Tuning a nanobody against a plant methyltransferase-like protein

The target is a 25S rRNA (uridine-N(3))-methyltransferase BMT5-like domain-containing protein from the Heliantheae alliance, possibly just one domain of it.

Target sequence: MYSHQPGSPQQQPEEEPEEGGKDVIPELYNTSQKILIACLEDFTVACEIASKLGDATNIVVMSPYSCGEMKRLYENARSQMLDLSKLGATIVFDADFHKFHEDSRINHTRYDRIILV

Starting nanobody, numbered sequentially along the chain: QVQLQESGGGLVQAGDSLRLSCAASGRTLSDYVMGWFRQAPGKEREFVAASLDTDAVADSVKGRFTISRNNAKNTVYLQMNSLKPEDTAVYYCVAQSLSGTFSFRKADAYDYWGQGTQVTVSS

The predicted pose of the binder on its target:
């Protein structure tokens, strides 16, 4: 394939200039959804989601690292933690992504979305 | 060990201002989140405000309450303006290190709690 119909106005605030197989779908997330974000690296993607929503009170972020390890591995981890927490998010360190259903810090919530990043 | 001591509570009239102080001892808390929770009679503990580099304030008091801190004195303050009878509660100073479960707003993230200071706002 190629082209969309000429004359269509902008469909999404987050458009891609390329052809339409790769667009971000902004309506996947909203502030009423309970979202668990499993971060394999730093918190960049979690921060992007939280910032776009403007309210992260229903977001739990988990990391397989301790807080100390995150800060040693990633230059921006401390500021990302503070940004997330200011928006209301909870961050759970030392989480086992294979066993999060057994983690009492995580398993008391029924999540509408579980995202691995 | 960290010890937190609140001061500045008391009885005031609706519309008055009051400033709470919390002195920390035992270690320097410059890298700890410090903040305030409150508990009215018969109610659950409620987040009020927290500070580390940035501040968060509960919606119910936004625009009326301001948190500030003086790291050199190991002290956090809560300036409470335009007080209402519904602000009546015991106010607890709280602190958490950057560890385990991290949240400005959840009570169970805070490792250290003061004794509390009573604030009573009469009509």
């Amino acid at each position: 394939m190629y082209s969309h119909q000429p004359g269509s106005p902008q469909q999404q605030p987050e458009e891609e200039p390329e052809e339409g197989g790769k667009d971000v779908i902004p309506e996947l997330y909203n502030t009423s959804q309970k979202i668990l974000i499993a971060c394999l690296e730093d918190f960049t993607v979690a921060c992007e989601i939280a910032s776009k929503l403007g309210d992260a009170t229903n977001i739990v972020v988990m990391s397989p690292y301790s807080c100390g390890e995150m800060k040693r591995l990633y230059e921006n981890a401390r500021s990302q933690m503070l940004d997330l927490s200011k928006l209301g998010a909870t961050i759970v360190f030392d989480a086992d992504f294979h066993k999060f259903h057994e983690d009492s810090r995580i398993n008391h919530t029924r999540y509408d979305r579980i995202i691995l990043v | 060990q960290v010890q937190l001591q609140e001061s500045g509570g008391g009885l005031v009239q609706a519309g008055d201002s009051l400033r709470l102080s919390c002195a920390a001892s035992g270690r320097t808390l410059s890298d700890y989140v410090m903040g305030w929770f409150r508990q009215a009679p018969g109610k659950e503990r409620e987040f009020v405000a927290a500070s580390l580099d940035t501040d968060a304030v509960a919606d119910s008091v936004k625009g009326r309450f301001t948190i500030s801190r003086n790291n050199a004195k190991n002290t956090v303050y809560l300036q409470m303006n335009s007080l209402k009878p519904e602000d009546t509660a015991v106010y607890y100073c709280v602190a958490q290190s950057l560890s385990g479960t991290f949240s400005f707003r959840k009570a169970d993230a805070y490792d250290y709690w003061g004794q509390g200071t009573q604030v009573t706002v009469s009509s």

Nobody has measured binding here: every structure and outcome is a computer prediction.

Our first trial is T101D, in CDR3, and it is expected to help. The binder's Thr101 only grazes the target. Asp101 rests against the target's Val92, hydrogen-bonds to the backbone of its Phe93 and forms a salt bridge with its Arg105. Backbone hydrogen bonds from the binder's Asp55 and Gly100 disappear, while its Leu98 gains one to the target's Lys71. Pairing opposite charges probably pays for the losses, and this becomes the running best.

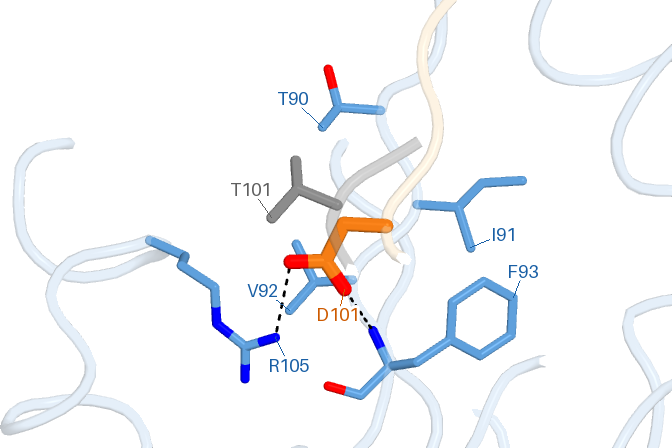
T101D near the target's Val92, Phe93 and Arg105, with the old side chain gray, the new one orange and target residues blue. Here and below, any dashes link polar atoms that lie close in one sampled model; the description keeps to bonds found in a majority of the models.

Next, F102Q + F104T + R105Q is predicted to destabilize the complex severely. In the running best, Phe102 and Phe104 cover a patch of target helix around Leu82 and Ser85, and the binder's Arg105 lies against the target's Thr57 and Gly88. The variant cannot be placed reliably. Swapping greasy rings for polar groups is a likely cause, though we cannot separate the mutations.

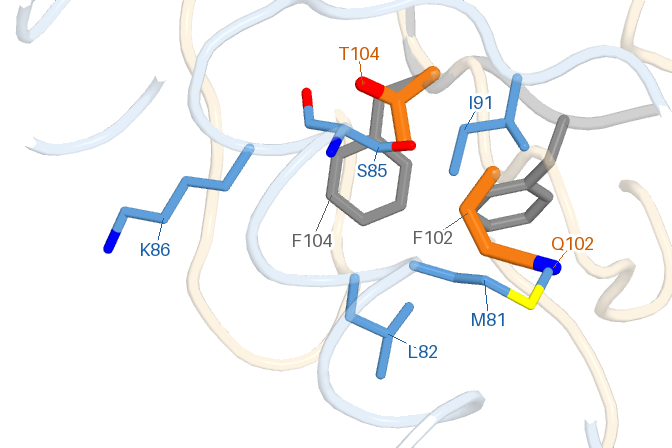
F102Q + F104T overlaid on the earlier complex, near the target's Met81, Leu82, Ser85 and Ile91.

D53N, in CDR2, is expected to hurt badly. Asp53 touches the target's Leu82 and forms a salt bridge with its Arg78. Asparagine is nearly the same shape but neutral, and with it no dependable binding arrangement emerges. That suggests the charge matters.

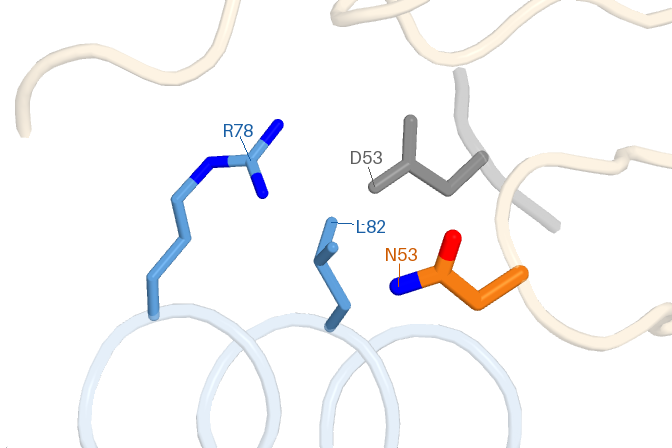
D53N beside the target's Arg78 and Leu82.

With L98E + G100L, we get strong predicted destabilization. Leu98 leans on the target's Arg78, and Gly100 skims its Cys67 and Phe93. The variant's position is uncertain, so we can only suspect that a lost nonpolar contact or added bulk is responsible.

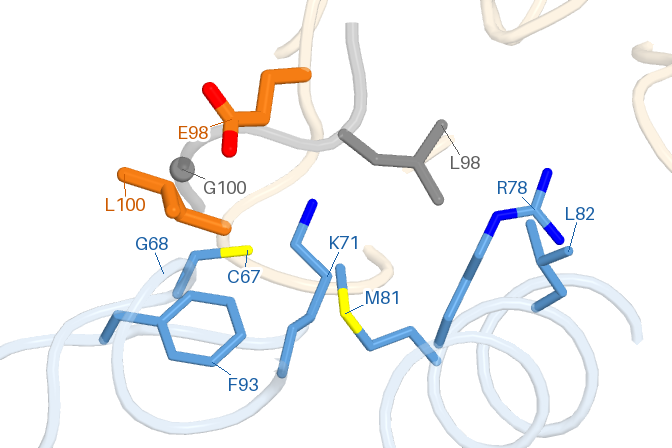
L98E + G100L overlaid on the earlier complex, near the target's Cys67, Lys71, Arg78 and Phe93.

D53E + T54V + A109F is predicted to stabilize the complex. Glu53 keeps the salt bridge to the target's Arg78. Val54 gives up threonine's hydrogen bond to the target's Lys86 but stays against that residue and Leu82, a reasonable setting for a nonpolar group. Phe109 reaches the target's Thr90, which alanine did not steadily contact, and the binder's Lys106 gains a hydrogen bond there too. No single mutation can claim the credit, and all three enter the running best.

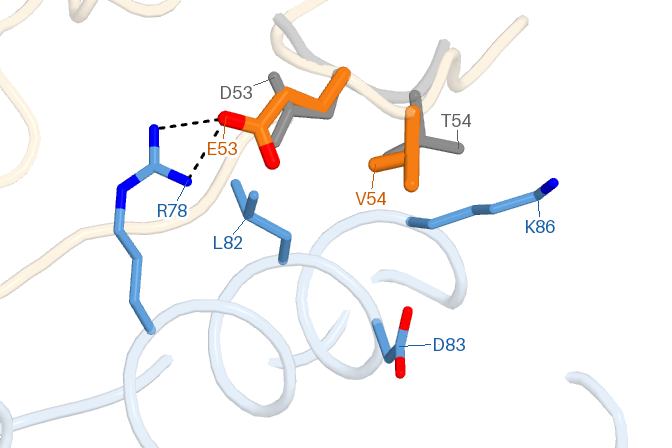
D53E + T54V near the target's Arg78, Leu82 and Lys86.

Then comes D55T + F109M, which is expected to help. Thr55, like the aspartate before it, only brushes the target's Lys86. Met109 makes less contact with the target's Thr90 than the ring did, and the binder's Lys106 now rests against that threonine without the hydrogen bond. These contacts do not explain the gain. Both mutations are carried forward.

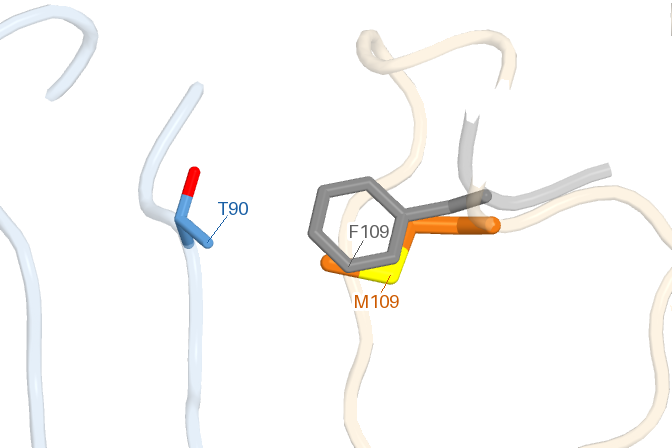
F109M beside the target's Thr90.

For G100L + F102W + F104W, the prediction is a much less stable complex. Trp102 reaches the target's Cys67 and Phe93 but leaves Ser85, while Trp104 loses the contact with Lys86 and the backbone hydrogen bond to Ser85. Leu100 makes little contact. The nanobody shifts, and its Asp31, in CDR1, loses a salt bridge to the target's Arg78. Together, these side chains may be too bulky.

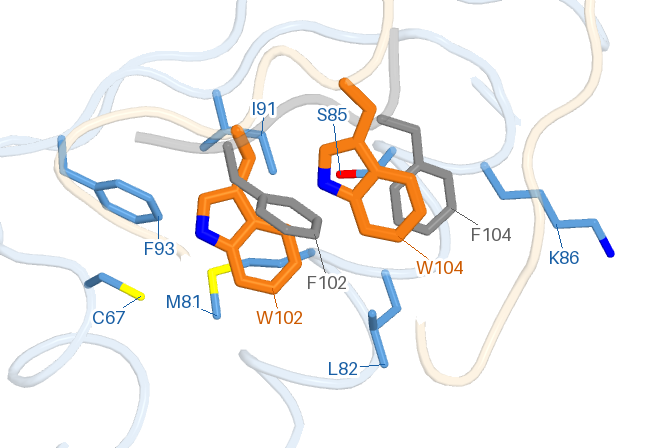
F102W + F104W among the target's Met81, Leu82, Ser85, Ile91 and Phe93.

F102L on its own is expected to hurt a great deal. Phe102 nestles among the target's Met81, Leu82, Ser85 and Ile91, and pairs backbone to backbone with Ile91. Leucine yields no trustworthy placement. Being hydrophobic is apparently not enough, and the site may need the shape of a flat ring.

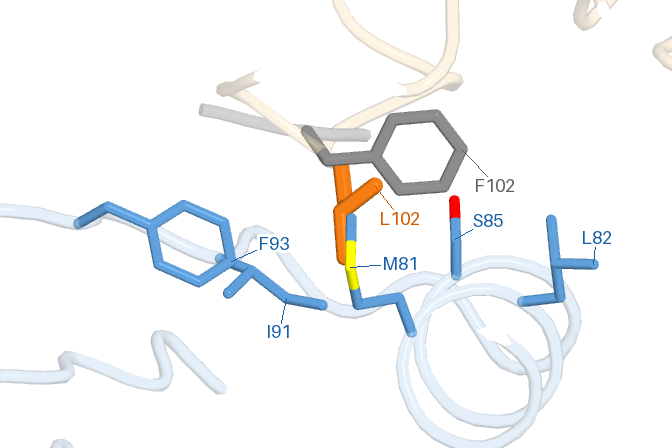
F102L overlaid on the earlier complex, near the target's Met81, Leu82, Ser85 and Ile91.

D101V is predicted to destabilize the complex sharply. Valine still touches the target's Val92 and Arg105, but can make neither the salt bridge nor the hydrogen bond to the Phe93 backbone. The binder's Leu98 also loses its hold on the target's Lys71 and Arg78. New hydrogen bonds elsewhere in CDR3 seem unable to replace the carboxylate.

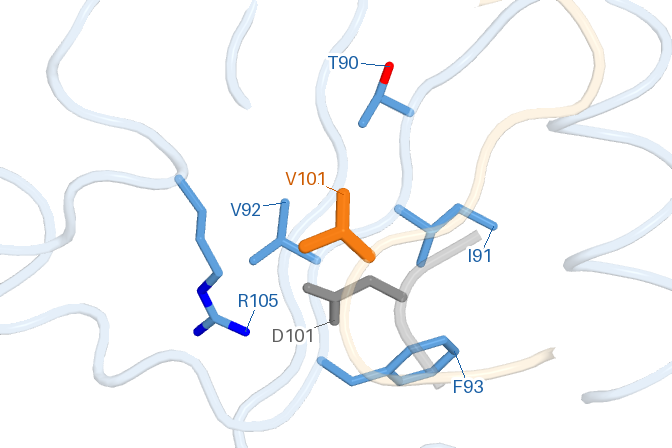
D101V near the target's Val92, Phe93 and Arg105.

Taken alone, F102W is expected to hurt. Tryptophan keeps the backbone pairing with the target's Ile91 but loses phenylalanine's snug side-chain contacts. The binder's Asp31 and Leu98 also come away from the target's Arg78. A larger ring seems to fit this site poorly.

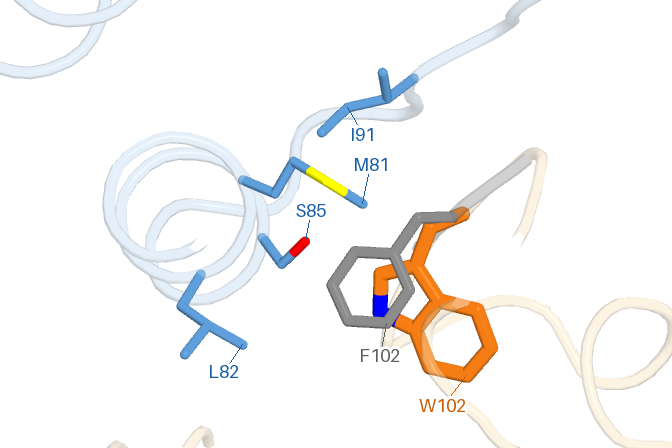
F102W beside the target's Met81, Leu82, Ser85 and Ile91.

V57T + F102L brings a large predicted loss of stability, with no reliable placement. The binder's Val57, in CDR2, has no lasting contact with the target to lose. F102L has already had this effect by itself, so we learn little about Thr57.

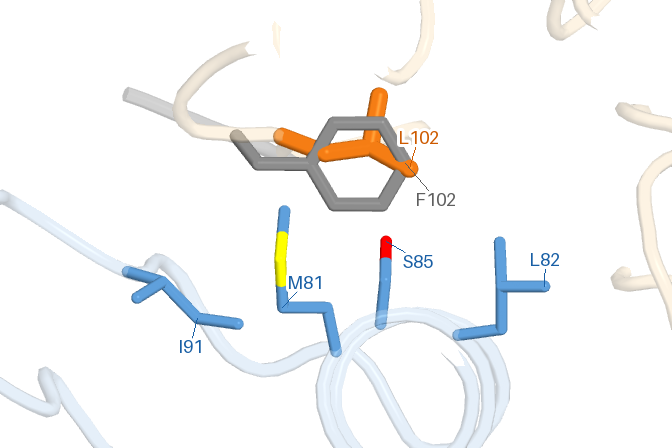
F102L overlaid on the earlier complex, with the target's Met81, Leu82, Ser85 and Ile91.

D31Q + S103H is expected to hurt heavily. It removes the charge that pairs with the target's Arg78 and puts a ring where little Ser103 meets the target's Thr90. Either could matter, and the resulting complex is too uncertain to say which.

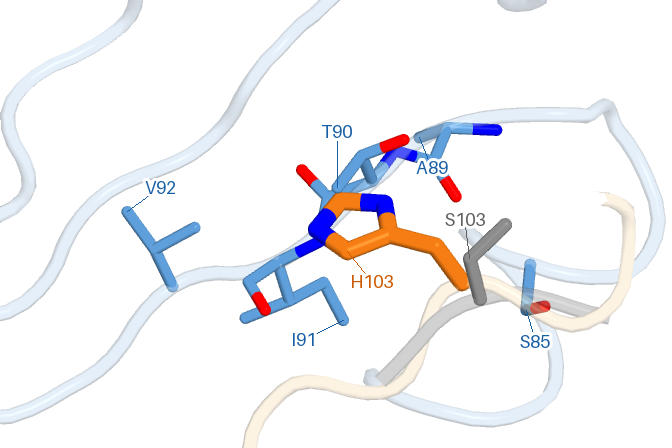
S103H overlaid on the earlier complex, near the target's Ala89, Thr90 and Ile91.

We turn to D31N + F102M + S103N, predicted to destabilize the complex greatly. Asn31 offers the target's Arg78 a hydrogen bond in place of the salt bridge. Met102 keeps the target's Met81 and Ile91 and reaches Phe93, but lets go of Leu82 and Ser85. Asn103 adds a hydrogen bond to the target's Thr90, which presumably cannot offset the missing charge and ring.

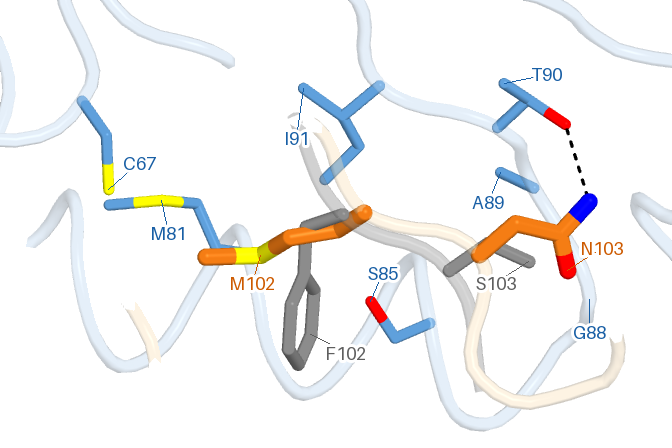
F102M + S103N near the target's Met81, Ser85, Thr90 and Ile91.

S103L is expected to hurt severely, and the nanobody finds no convincing position. Serine sits against the target's Thr90, right beside the backbone pairing with Ile91. Leucine may crowd that close approach, or the hydroxyl may be missed.

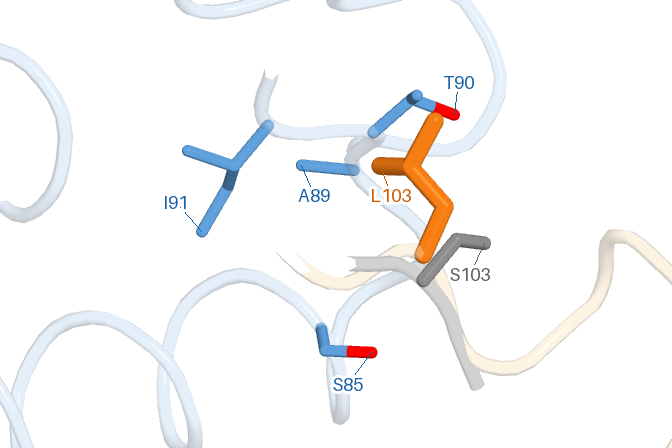
S103L overlaid on the earlier complex, near the target's Ala89, Thr90 and Ile91.

Under A56S + G100Y, predicted stability drops steeply. Ala56 only grazes the target's Lys86, and Gly100 its Cys67, Met81 and Phe93. With no dependable structure to inspect, we can only guess that the loop needs glycine's smallness or flexibility. Position 100 has not been changed alone.

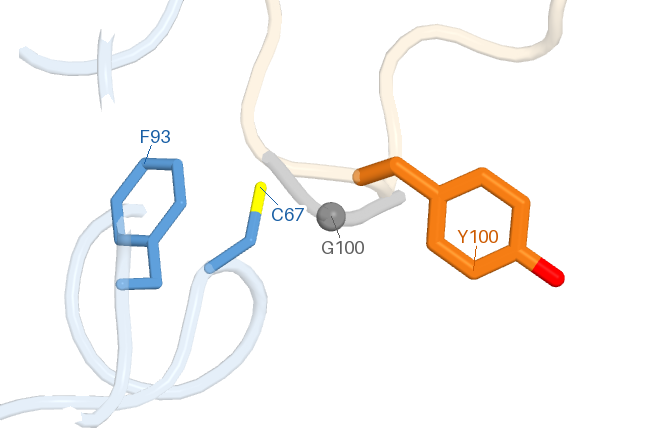
G100Y overlaid on the earlier complex, near the target's Cys67 and Phe93.

D101K is predicted to destabilize the complex profoundly. It brings a positive charge toward the target's Arg105, and the lysine makes only glancing contact. Aspartate's salt bridge and hydrogen bond vanish, and the binder's Leu98 loses contacts too. As with threonine and valine, the missing negative charge is the likely weakness.

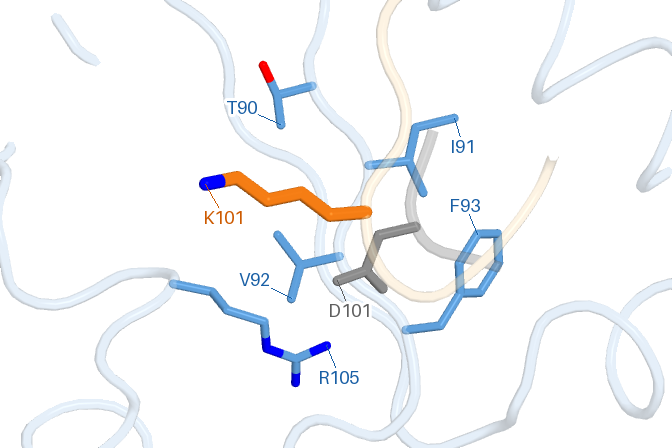
D101K near the target's Val92, Phe93 and Arg105.

V54I + D101E + F102S is expected to hurt very badly. It enlarges the side chain facing the target's Leu82 and Lys86, lengthens the acid facing its Arg105, and strips away the ring at position 102. No credible placement results. The lost ring is the obvious suspect, so we cannot judge isoleucine or glutamate separately.

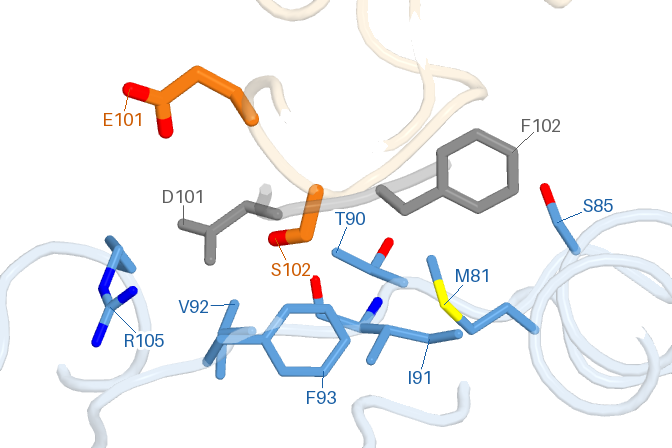
D101E + F102S overlaid on the earlier complex, near the target's Met81, Ile91, Phe93 and Arg105.

The best design overall is therefore the one from the sixth trial, carrying D53E + T54V + D55T + T101D + A109M relative to the start. Its interface is modelled with confidence, and it is predicted to form a far more stable complex than the starting nanobody.

Final sequence: QVQLQESGGGLVQAGDSLRLSCAASGRTLSDYVMGWFRQAPGKEREFVAASLEVTAVADSVKGRFTISRNNAKNTVYLQMNSLKPEDTAVYYCVAQSLSGDFSFRKADMYDYWGQGTQVTVSS

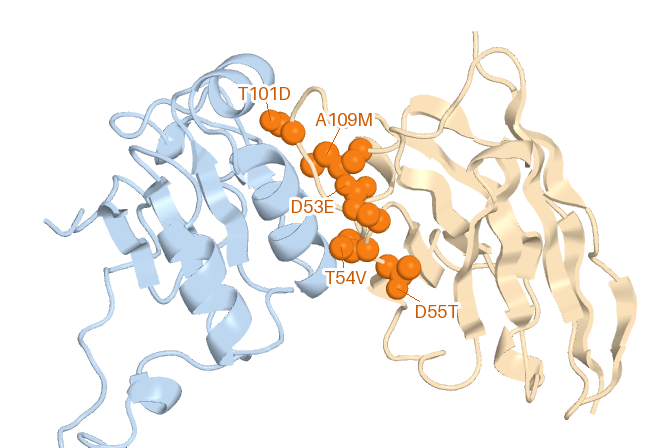
The whole final complex, with the target pale blue, the binder pale orange and the side chains that differ from the start as orange spheres.

So what does this target want? The predictions favor an aromatic core flanked by acids. At binder position 102 they favor phenylalanine, wedged between the target's Met81 and Leu82 on the helix and Ile91 on the strand. Phe104 and the nonpolar Leu52, Val54 and Leu98 surround the target's Leu82, though none was changed alone. Aspartate is favored at position 101, facing the target's Arg105, and an acid at position 53, facing its Arg78. Asp31 pairs with that same arginine and looks worth keeping, on less direct evidence.

The predictions also favor a small serine at position 103 and, more tentatively, glycine at 100. They argue against neutralizing or reversing the acids, adding bulk at those small positions, and replacing Phe102 with either a smaller side chain or a larger ring.